Engineer: The target is a polymerase nucleotidyl transferase domain-containing protein from the Terrabacteria group: MTKAETETVKQLAIALPMNAIQSFCQRWQIAELSVFGSILRDDFNAESDVDFLYALKTNTRWRLSDLIDAEEELEKMLSRKVDLVGKTTIEQSHNWLRKQNILSSAKVIYEDE

The starting binder is a nanobody: EVQLVESGGGLVQPGRSLTLSCAASGFTIDDYNMGWYRQAPGKQRELVAAILIRTTEYADSVKGRFTISRDNAKNSIYLQMNSLRPEDTALYYCARGHGPWSVRIGVWGQGTQVTVSS

Predicted structure:
């Protein structure tokens, strides 16, 4: 029942519109959404992208066009460029160092119950 | 410097086949969204096919006729175009995502012309 709250992400460089993010995740059937990258650091600035890591609900499948559409919706929501990256996409990568760096540093901002 | 160089375009008759190649340099393609886009005169550039890791996507108008593939060892992607039609006539561009795993396009090639005509 409890969704991710500001207490799990209170050290972000910018405030995120959490009600809109919750609605977005529900509409797109996202089970877990995390942030990673510069939004978690003090070098985040006006030109920085916001990097999200998503995992879909069981039995949900996206085409690449769905991913593009979801990413554009987040860009409009946040008024800045967004990278929306799939957890399963990263898990398929052979670049173990890059994969580990992202997975170990990501901070969950939304979970489905 | 990051570059994408397309090749393999040309003039072909309807119903024939053509293979496009895109050689990438300045980065390794392994974790990038790579794709083929096309632009006919007076029209907007449109997605033809994309590949990210193991996931592929095709425009409806080319499904069953075109196949995208990648060869990480040659740092290249390809577009096999079968059963070509006059409406496939366009300038074909290779494209790469902005960064690893990103679906936003950040790099374009110069394009290779495909003309399908009797």
């Amino acid at each position: 029942m409890t969704k991710a709250e500001t207490e799990t992400v209170k050290q972000l460089a910018i405030a995120l519109p959490m009600n809109a993010i919750q609605s977005f995740c529900q509409r797109w059937q996202i089970a877990e959404l995390s942030v990673f990258g510069s939004i978690l650091r003090d070098d985040f600035n006006a030109e920085s992208d916001v990097d999200f890591l998503y995992a879909l609900k069981t039995n949900t499948r996206w085409r690449l066009s769905d991913l593009i559409d979801a990413e554009e919706e987040l860009e409009k929501m946040l008024s800045r460029k967004v990278d929306l990256v799939g957890k399963t996409t990263i898990e398929q990568s052979h670049n173990w160092l890059r994969k580990q760096n992202i997975l170990s540093s990501a901070k969950v901002i939304y979970e489905d119950e | 410097e990051v570059q994408l160089v397309e090749s393999g375009g040309g003039l072909v008759q309807p119903g024939r086949s053509l293979t496009l190649s895109c050689a990438a340099s300045g980065f390794t393609i392994d974790d990038y969204n790579m794709g083929w886009y096309r632009q006919a005169p007076g029209k907007q550039r449109e997605l033809v096919a994309a590949i990210l890791i193991r996931t592929t996507e095709y425009a409806d108008s080319v499904k069953g006729r075109f196949t995208i593939s990648r060869d990480n060892a040659k740092n290249s992607i390809y577009l096999q175009m079968n059963s070509l039609r006059p409406e496939d006539t366009a300038l074909y561009y290779c494209a790469r995502g902005h960064g690893p795993w990103s679906v936003r396009i950040g790099v374009w090639g110069q394009g290779t012309q495909v003309t399908v005509s009797s």

Where do they meet?

Analyst: The site includes the target's acidic D49, D51, E75 and D83, a stretch from R63 to I68, and a surface around V85, I90 and R98. Numbering runs sequentially along each chain, not by an antibody scheme. All structures and outcomes here are computed predictions, untested by experiment.

Engineer: The start is our running best, and only a round that beats it carries forward. Binder L52, in CDR2, rests against target L64 and T89. True or false: L52F is predicted to bind better.

Analyst: False, it is predicted to do far worse. No reliable binding pose emerges, perhaps because the ring is too bulky for this space.

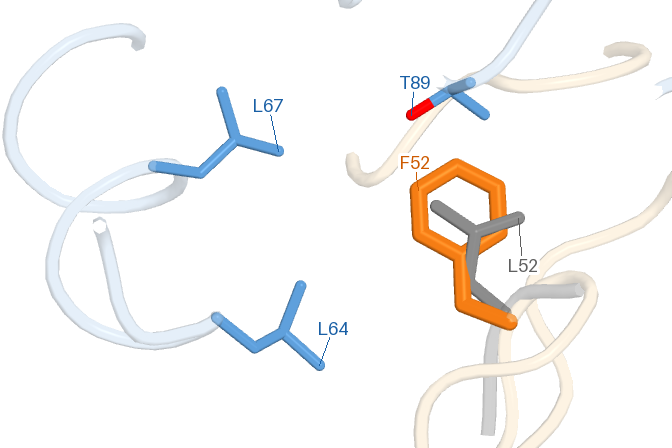
L52F beside target L64, L67 and T89, with the old side chain gray, the new one orange and target residues blue. The close-ups each come from a single predicted structure, whose polar contacts are dashed; the text counts only contacts that most of the models share.

Engineer: Binder D31, in CDR1, hydrogen-bonds to target S93 and pairs with R98. Binder R104, in CDR3, forms salt bridges with target D49, E75 and D83, touches K81 and bonds to V82's backbone. Would D31N+R104K be expected to raise or lower binding?

Analyst: Lower it sharply, most likely. The binder cannot be placed with confidence. Asparagine drops a charge and lysine lacks arginine's branched hydrogen-bonding group, so either could be responsible.

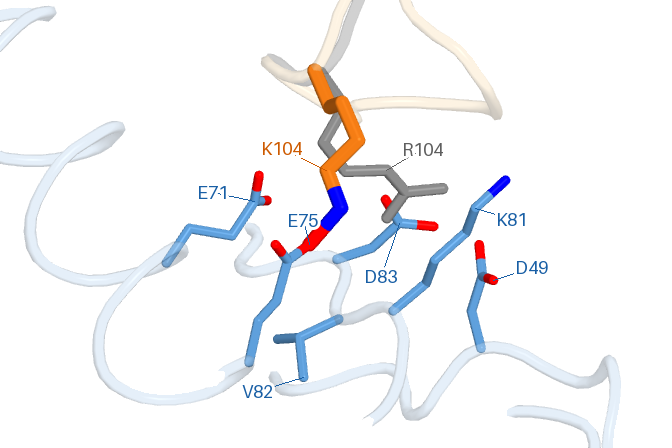
R104K with target D49, E71, E75, K81, V82 and D83.

Engineer: How does Y58W+R104N affect recognition? It changes that same arginine and the binder's CDR2 tyrosine, which grazes target R63.

Analyst: Predicted recognition suffers badly, with no dependable pose. Losing the salt bridges is a plausible cause, though the tryptophan may contribute.

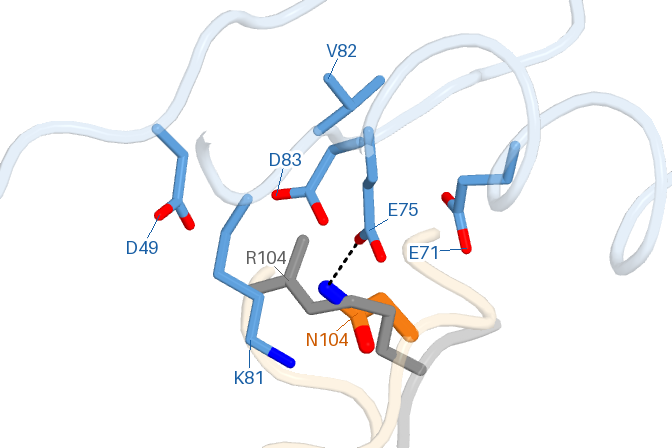
R104N with target D49, E71, E75, K81, V82 and D83.

Engineer: Is Y58G, removing that lightly engaged ring, tolerated without loss of predicted affinity?

Analyst: Yes, predicted affinity is about unchanged. The glycine backbone bonds to target R63. Binder L47, R54 and E57 gain contacts while L52, I53 and V103 lose some, which may balance out. The running best keeps Y58.

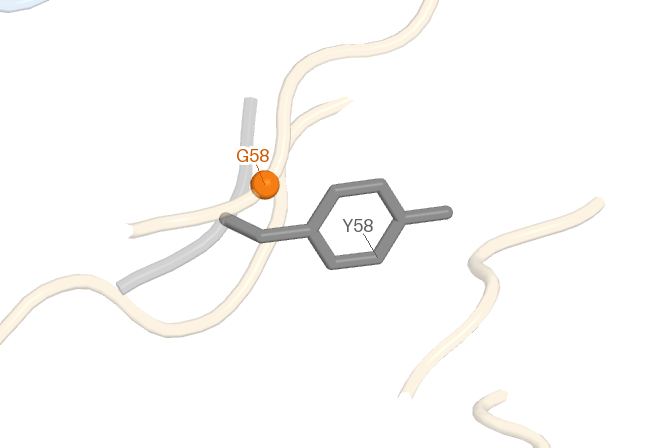
Y58G, with no target residue near enough to draw.

Engineer: Binder P100, in CDR3, leans on target R98. True or false: P100S would outperform the running best.

Analyst: False, the two are expected to tie. Serine makes no lasting contact, suggesting that the proline's contribution is small.

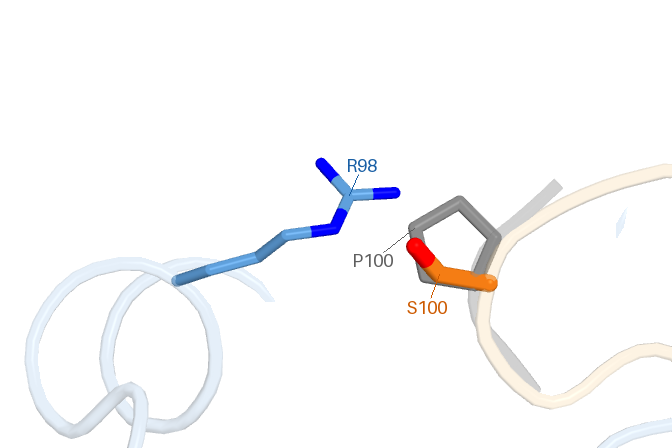
P100S with target R98.

Engineer: Would R104D, at the binder arginine facing target D49, E75 and D83, be expected to raise or lower binding?

Analyst: Lower it greatly, by prediction, leaving no credible pose. Aspartate probably repels those acids, and this time the loss belongs to position 104 alone.

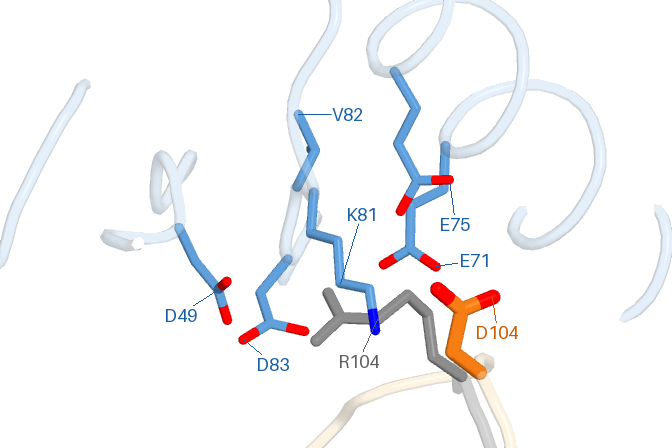
R104D laid onto the earlier design's pose, with target D49, E71, E75, K81, V82 and D83.

Engineer: Binder E57, in CDR2, touches target L64 and hydrogen-bonds to its backbone and to S65. Binder G99, in CDR3, has no steady partner. What does E57D+G99R do to recognition?

Analyst: Modelled recognition improves greatly, making this the running best. D57 keeps those contacts and adds a bond to target S65's backbone, plus packing and a salt bridge with R63. Binder R99 pairs with target D51 and D83, and binder H98 now bonds to D83. Better charge matching probably helps, but neither replacement can take sole credit.

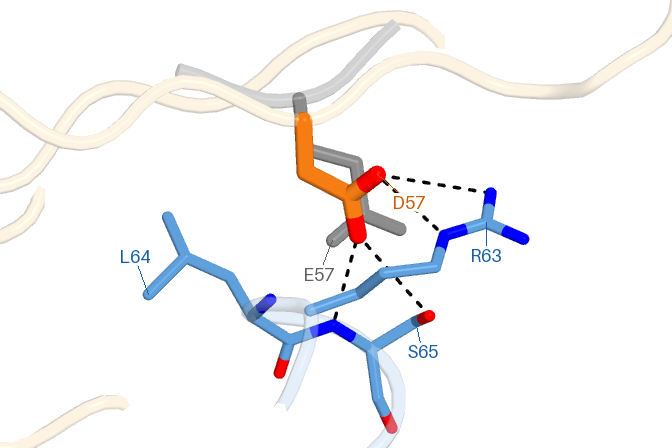
E57D with target R63, L64 and S65.

Engineer: Binder V103, in CDR3, sits against target L67 and I68. Is V103E tolerated without loss of modelled affinity?

Analyst: No, predicted affinity falls steeply, and no convincing pose remains. Burying a charge against those hydrophobic side chains is probably costly.

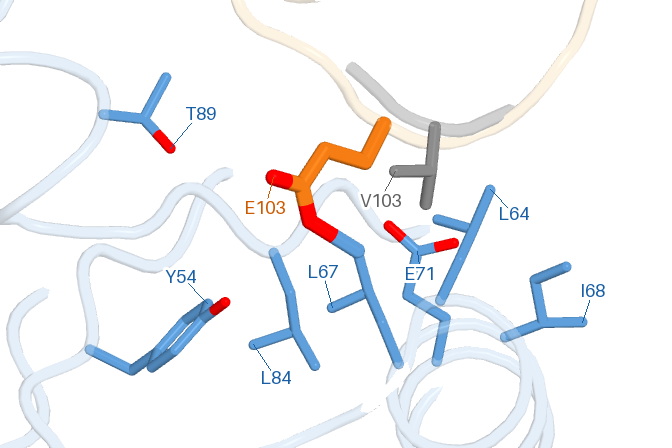
V103E with nearby target residues, including L64, L67, I68 and E71.

Engineer: Binder W101, in CDR3, nestles among target V85, T89, I90, S93, R98 and I102. True or false: W101F would outperform the running best.

Analyst: True, it is predicted to bind better and carries forward. Phenylalanine retains all those contacts except T89. The smaller ring may fit more comfortably, though the contacts alone don't explain the gain.

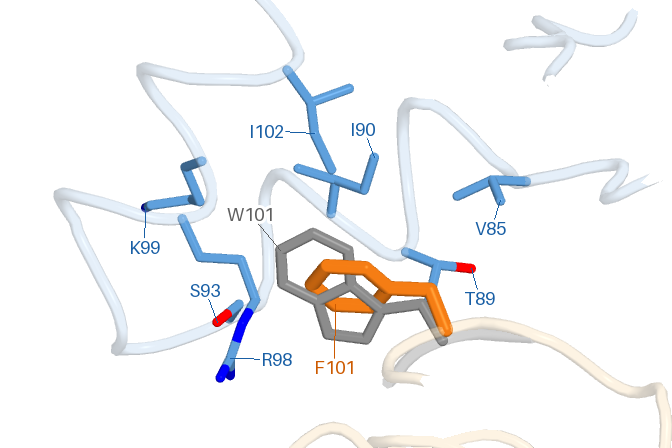
W101F with nearby target residues, including V85, T89, I90, S93, R98 and I102.

Engineer: Binder D31 holds target S93 and R98, while binder R99 pairs with target D51 and D83. Is D31E+R99N predicted to raise or lower binding?

Analyst: Most likely lower it, by a lot. E31 keeps its partners and adds target N95. N99 only hydrogen-bonds to target D83, and binder H98 and R54 lose contacts. The missing salt bridges are the likelier cause, although the replacements aren't separated.

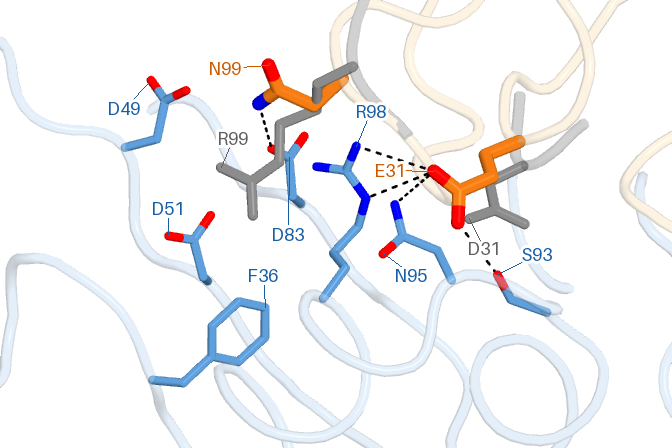
D31E+R99N with target F36, D49, D51, D83, S93, N95 and R98.

Engineer: Binder T56, in CDR2, just brushes target L64. Can you explain the effect of T56I on recognition?

Analyst: Computed recognition looks essentially the same. Isoleucine finds no stable partner, so its extra hydrophobic surface seems to go unused.

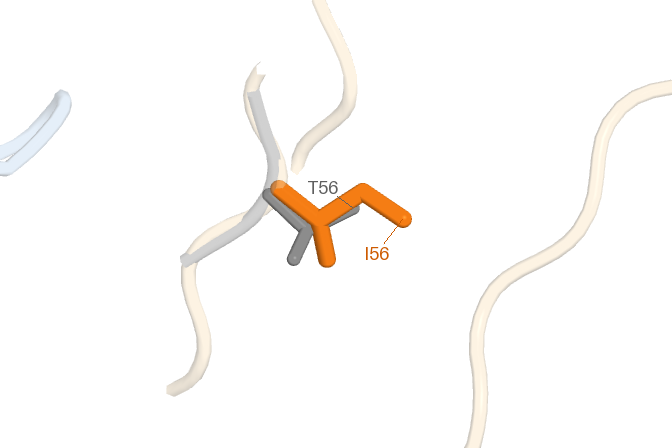
T56I, with no target residue near enough to draw.

Engineer: Binder R54, in CDR2, lies against target Q92, and binder H98, in CDR3, touches and bonds to target D83. Is R54E+H98S tolerated?

Analyst: No, some affinity is predicted to be lost. Both new residues hardly reach those partners, although binder R99 gains a salt bridge with target D49. Looser contact or added negative charge near an acidic site could be responsible.

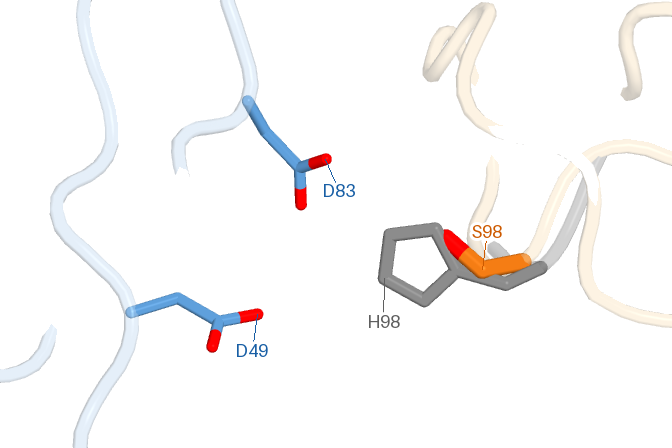
H98S with target D49 and D83.

Engineer: Binder T55, in CDR2, contacts target L64. True or false: T55N would beat the running best.

Analyst: False, the prediction is a tie. Asparagine meets the same leucine, so either small polar residue appears adequate.

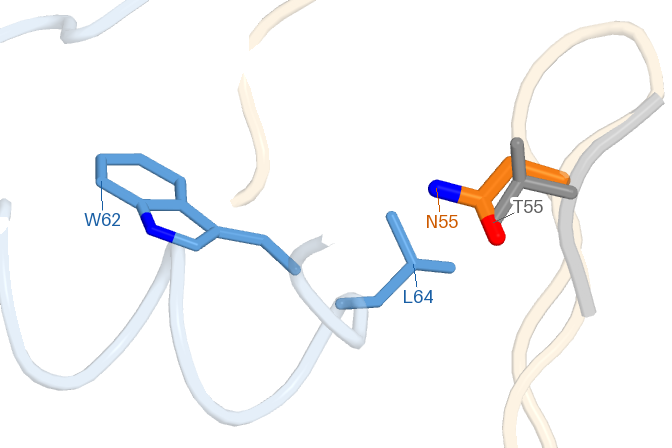
T55N with target W62 and L64.

Engineer: Binder D31 still engages target S93 and R98, and binder L52 meets target L64 and T89. Would D31T+L52V be expected to raise or lower binding?

Analyst: A large drop is expected. T31 touches target N95 and R98 without the former hydrogen bond or salt bridge, and V52 keeps only T89. Binder T55 and D57 also lose contacts. Gains at binder L47, I53 and R99 apparently cannot compensate, and either replacement could be to blame.

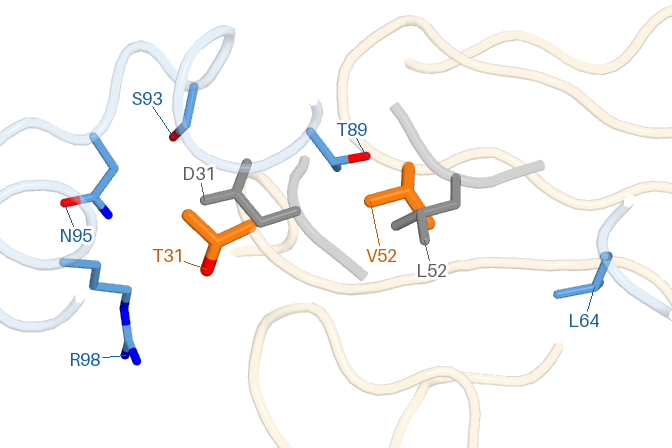
D31T+L52V with target L64, T89, S93, N95 and R98.

Engineer: How would recognition respond to R54F, where the binder's arginine rests on target Q92?

Analyst: It looks much the same in the prediction. Phenylalanine rests there too, suggesting that this contact needs no positive charge.

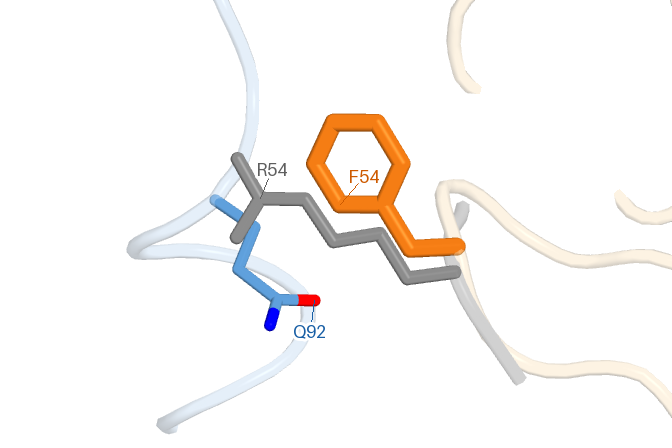
R54F with target Q92.

Engineer: Binder N33, in CDR1, scarcely reaches target L64. Is N33F tolerated without loss of computed affinity?

Analyst: Yes, and predicted affinity even improves, so this becomes the running best. The ring packs against target L64, probably covering more hydrophobic surface, although binder R54 leaves target Q92.

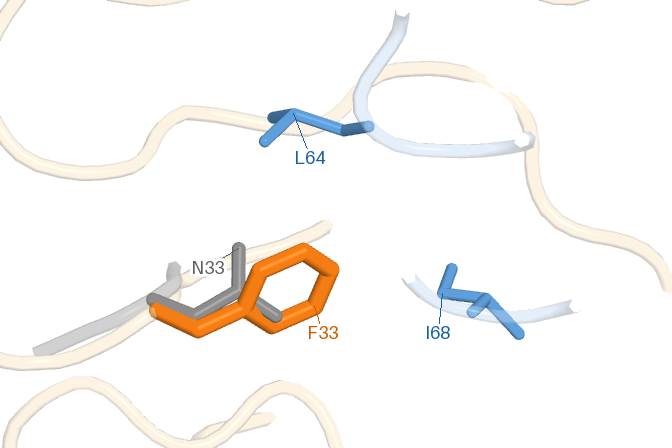
N33F with target L64 and I68.

Engineer: Binder H98 still touches and bonds to target D83. True or false: H98K would outperform the running best.

Analyst: False, they are modelled as about equal. Lysine holds no steady contact, so the histidine's bond seems dispensable, unless the added charge offsets its loss.

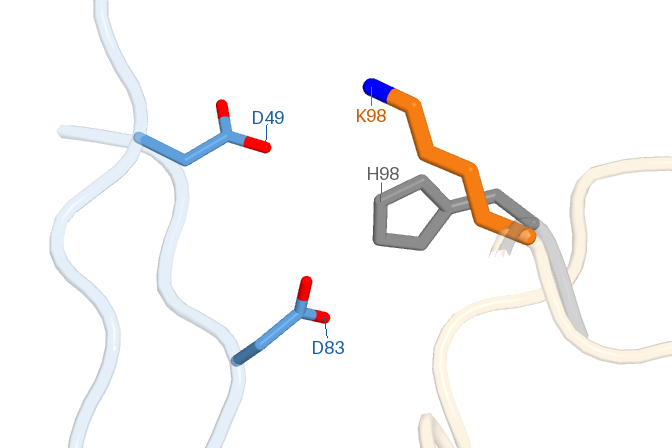
H98K with target D49 and D83.

Engineer: Binder F101 sits among target V85, I90, S93, R98 and I102. Is F101R predicted to raise or lower binding?

Analyst: Lower it severely, most likely. Arginine packs only against target T89 and lies near the positive R98. Binder D31 loses both its bonds, and binder I53 leaves target Q92. Repulsion and lost hydrophobic packing probably combine.

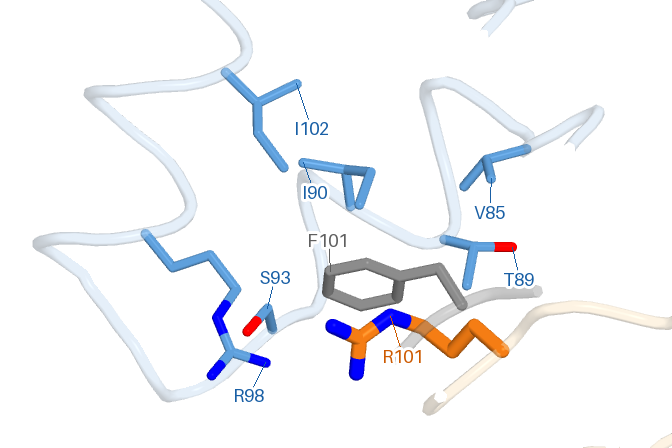
F101R with target V85, T89, I90, S93, R98 and I102.

Engineer: Which design ranks highest overall?

Analyst: The one carrying N33F+E57D+G99R+W101F, which has a confidently modelled interface and is predicted to bind far better than the start: EVQLVESGGGLVQPGRSLTLSCAASGFTIDDYFMGWYRQAPGKQRELVAAILIRTTDYADSVKGRFTISRDNAKNSIYLQMNSLRPEDTALYYCARGHRPFSVRIGVWGQGTQVTVSS

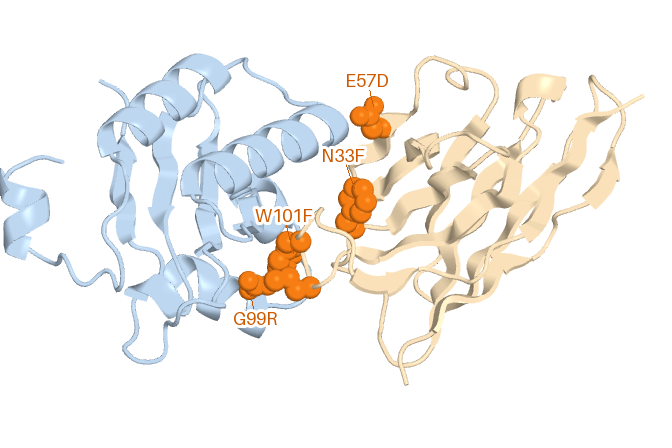
The final complex, with the target pale blue, the binder pale orange and side chains differing from the start as orange spheres.

Engineer: What does this target want from a binder?

Analyst: The predictions favor arginine at binder positions 99 and 104, facing the target's acids around D83. They favor aspartate at binder 31 and 57, facing target R98 and R63 respectively, though the evidence for 31, 57 and 99 comes from paired replacements. Hydrophobic side chains supply the rest: binder F101 against target V85, I90 and I102, binder V103 against target L67 and I68, and binder F33 and L52 around target L64.

Binder positions 54, 55, 56, 58, 98 and 100 each accept a single replacement with little predicted change. The things to avoid are an acid at 103 or 104, arginine at 101 and a bulky ring at 52.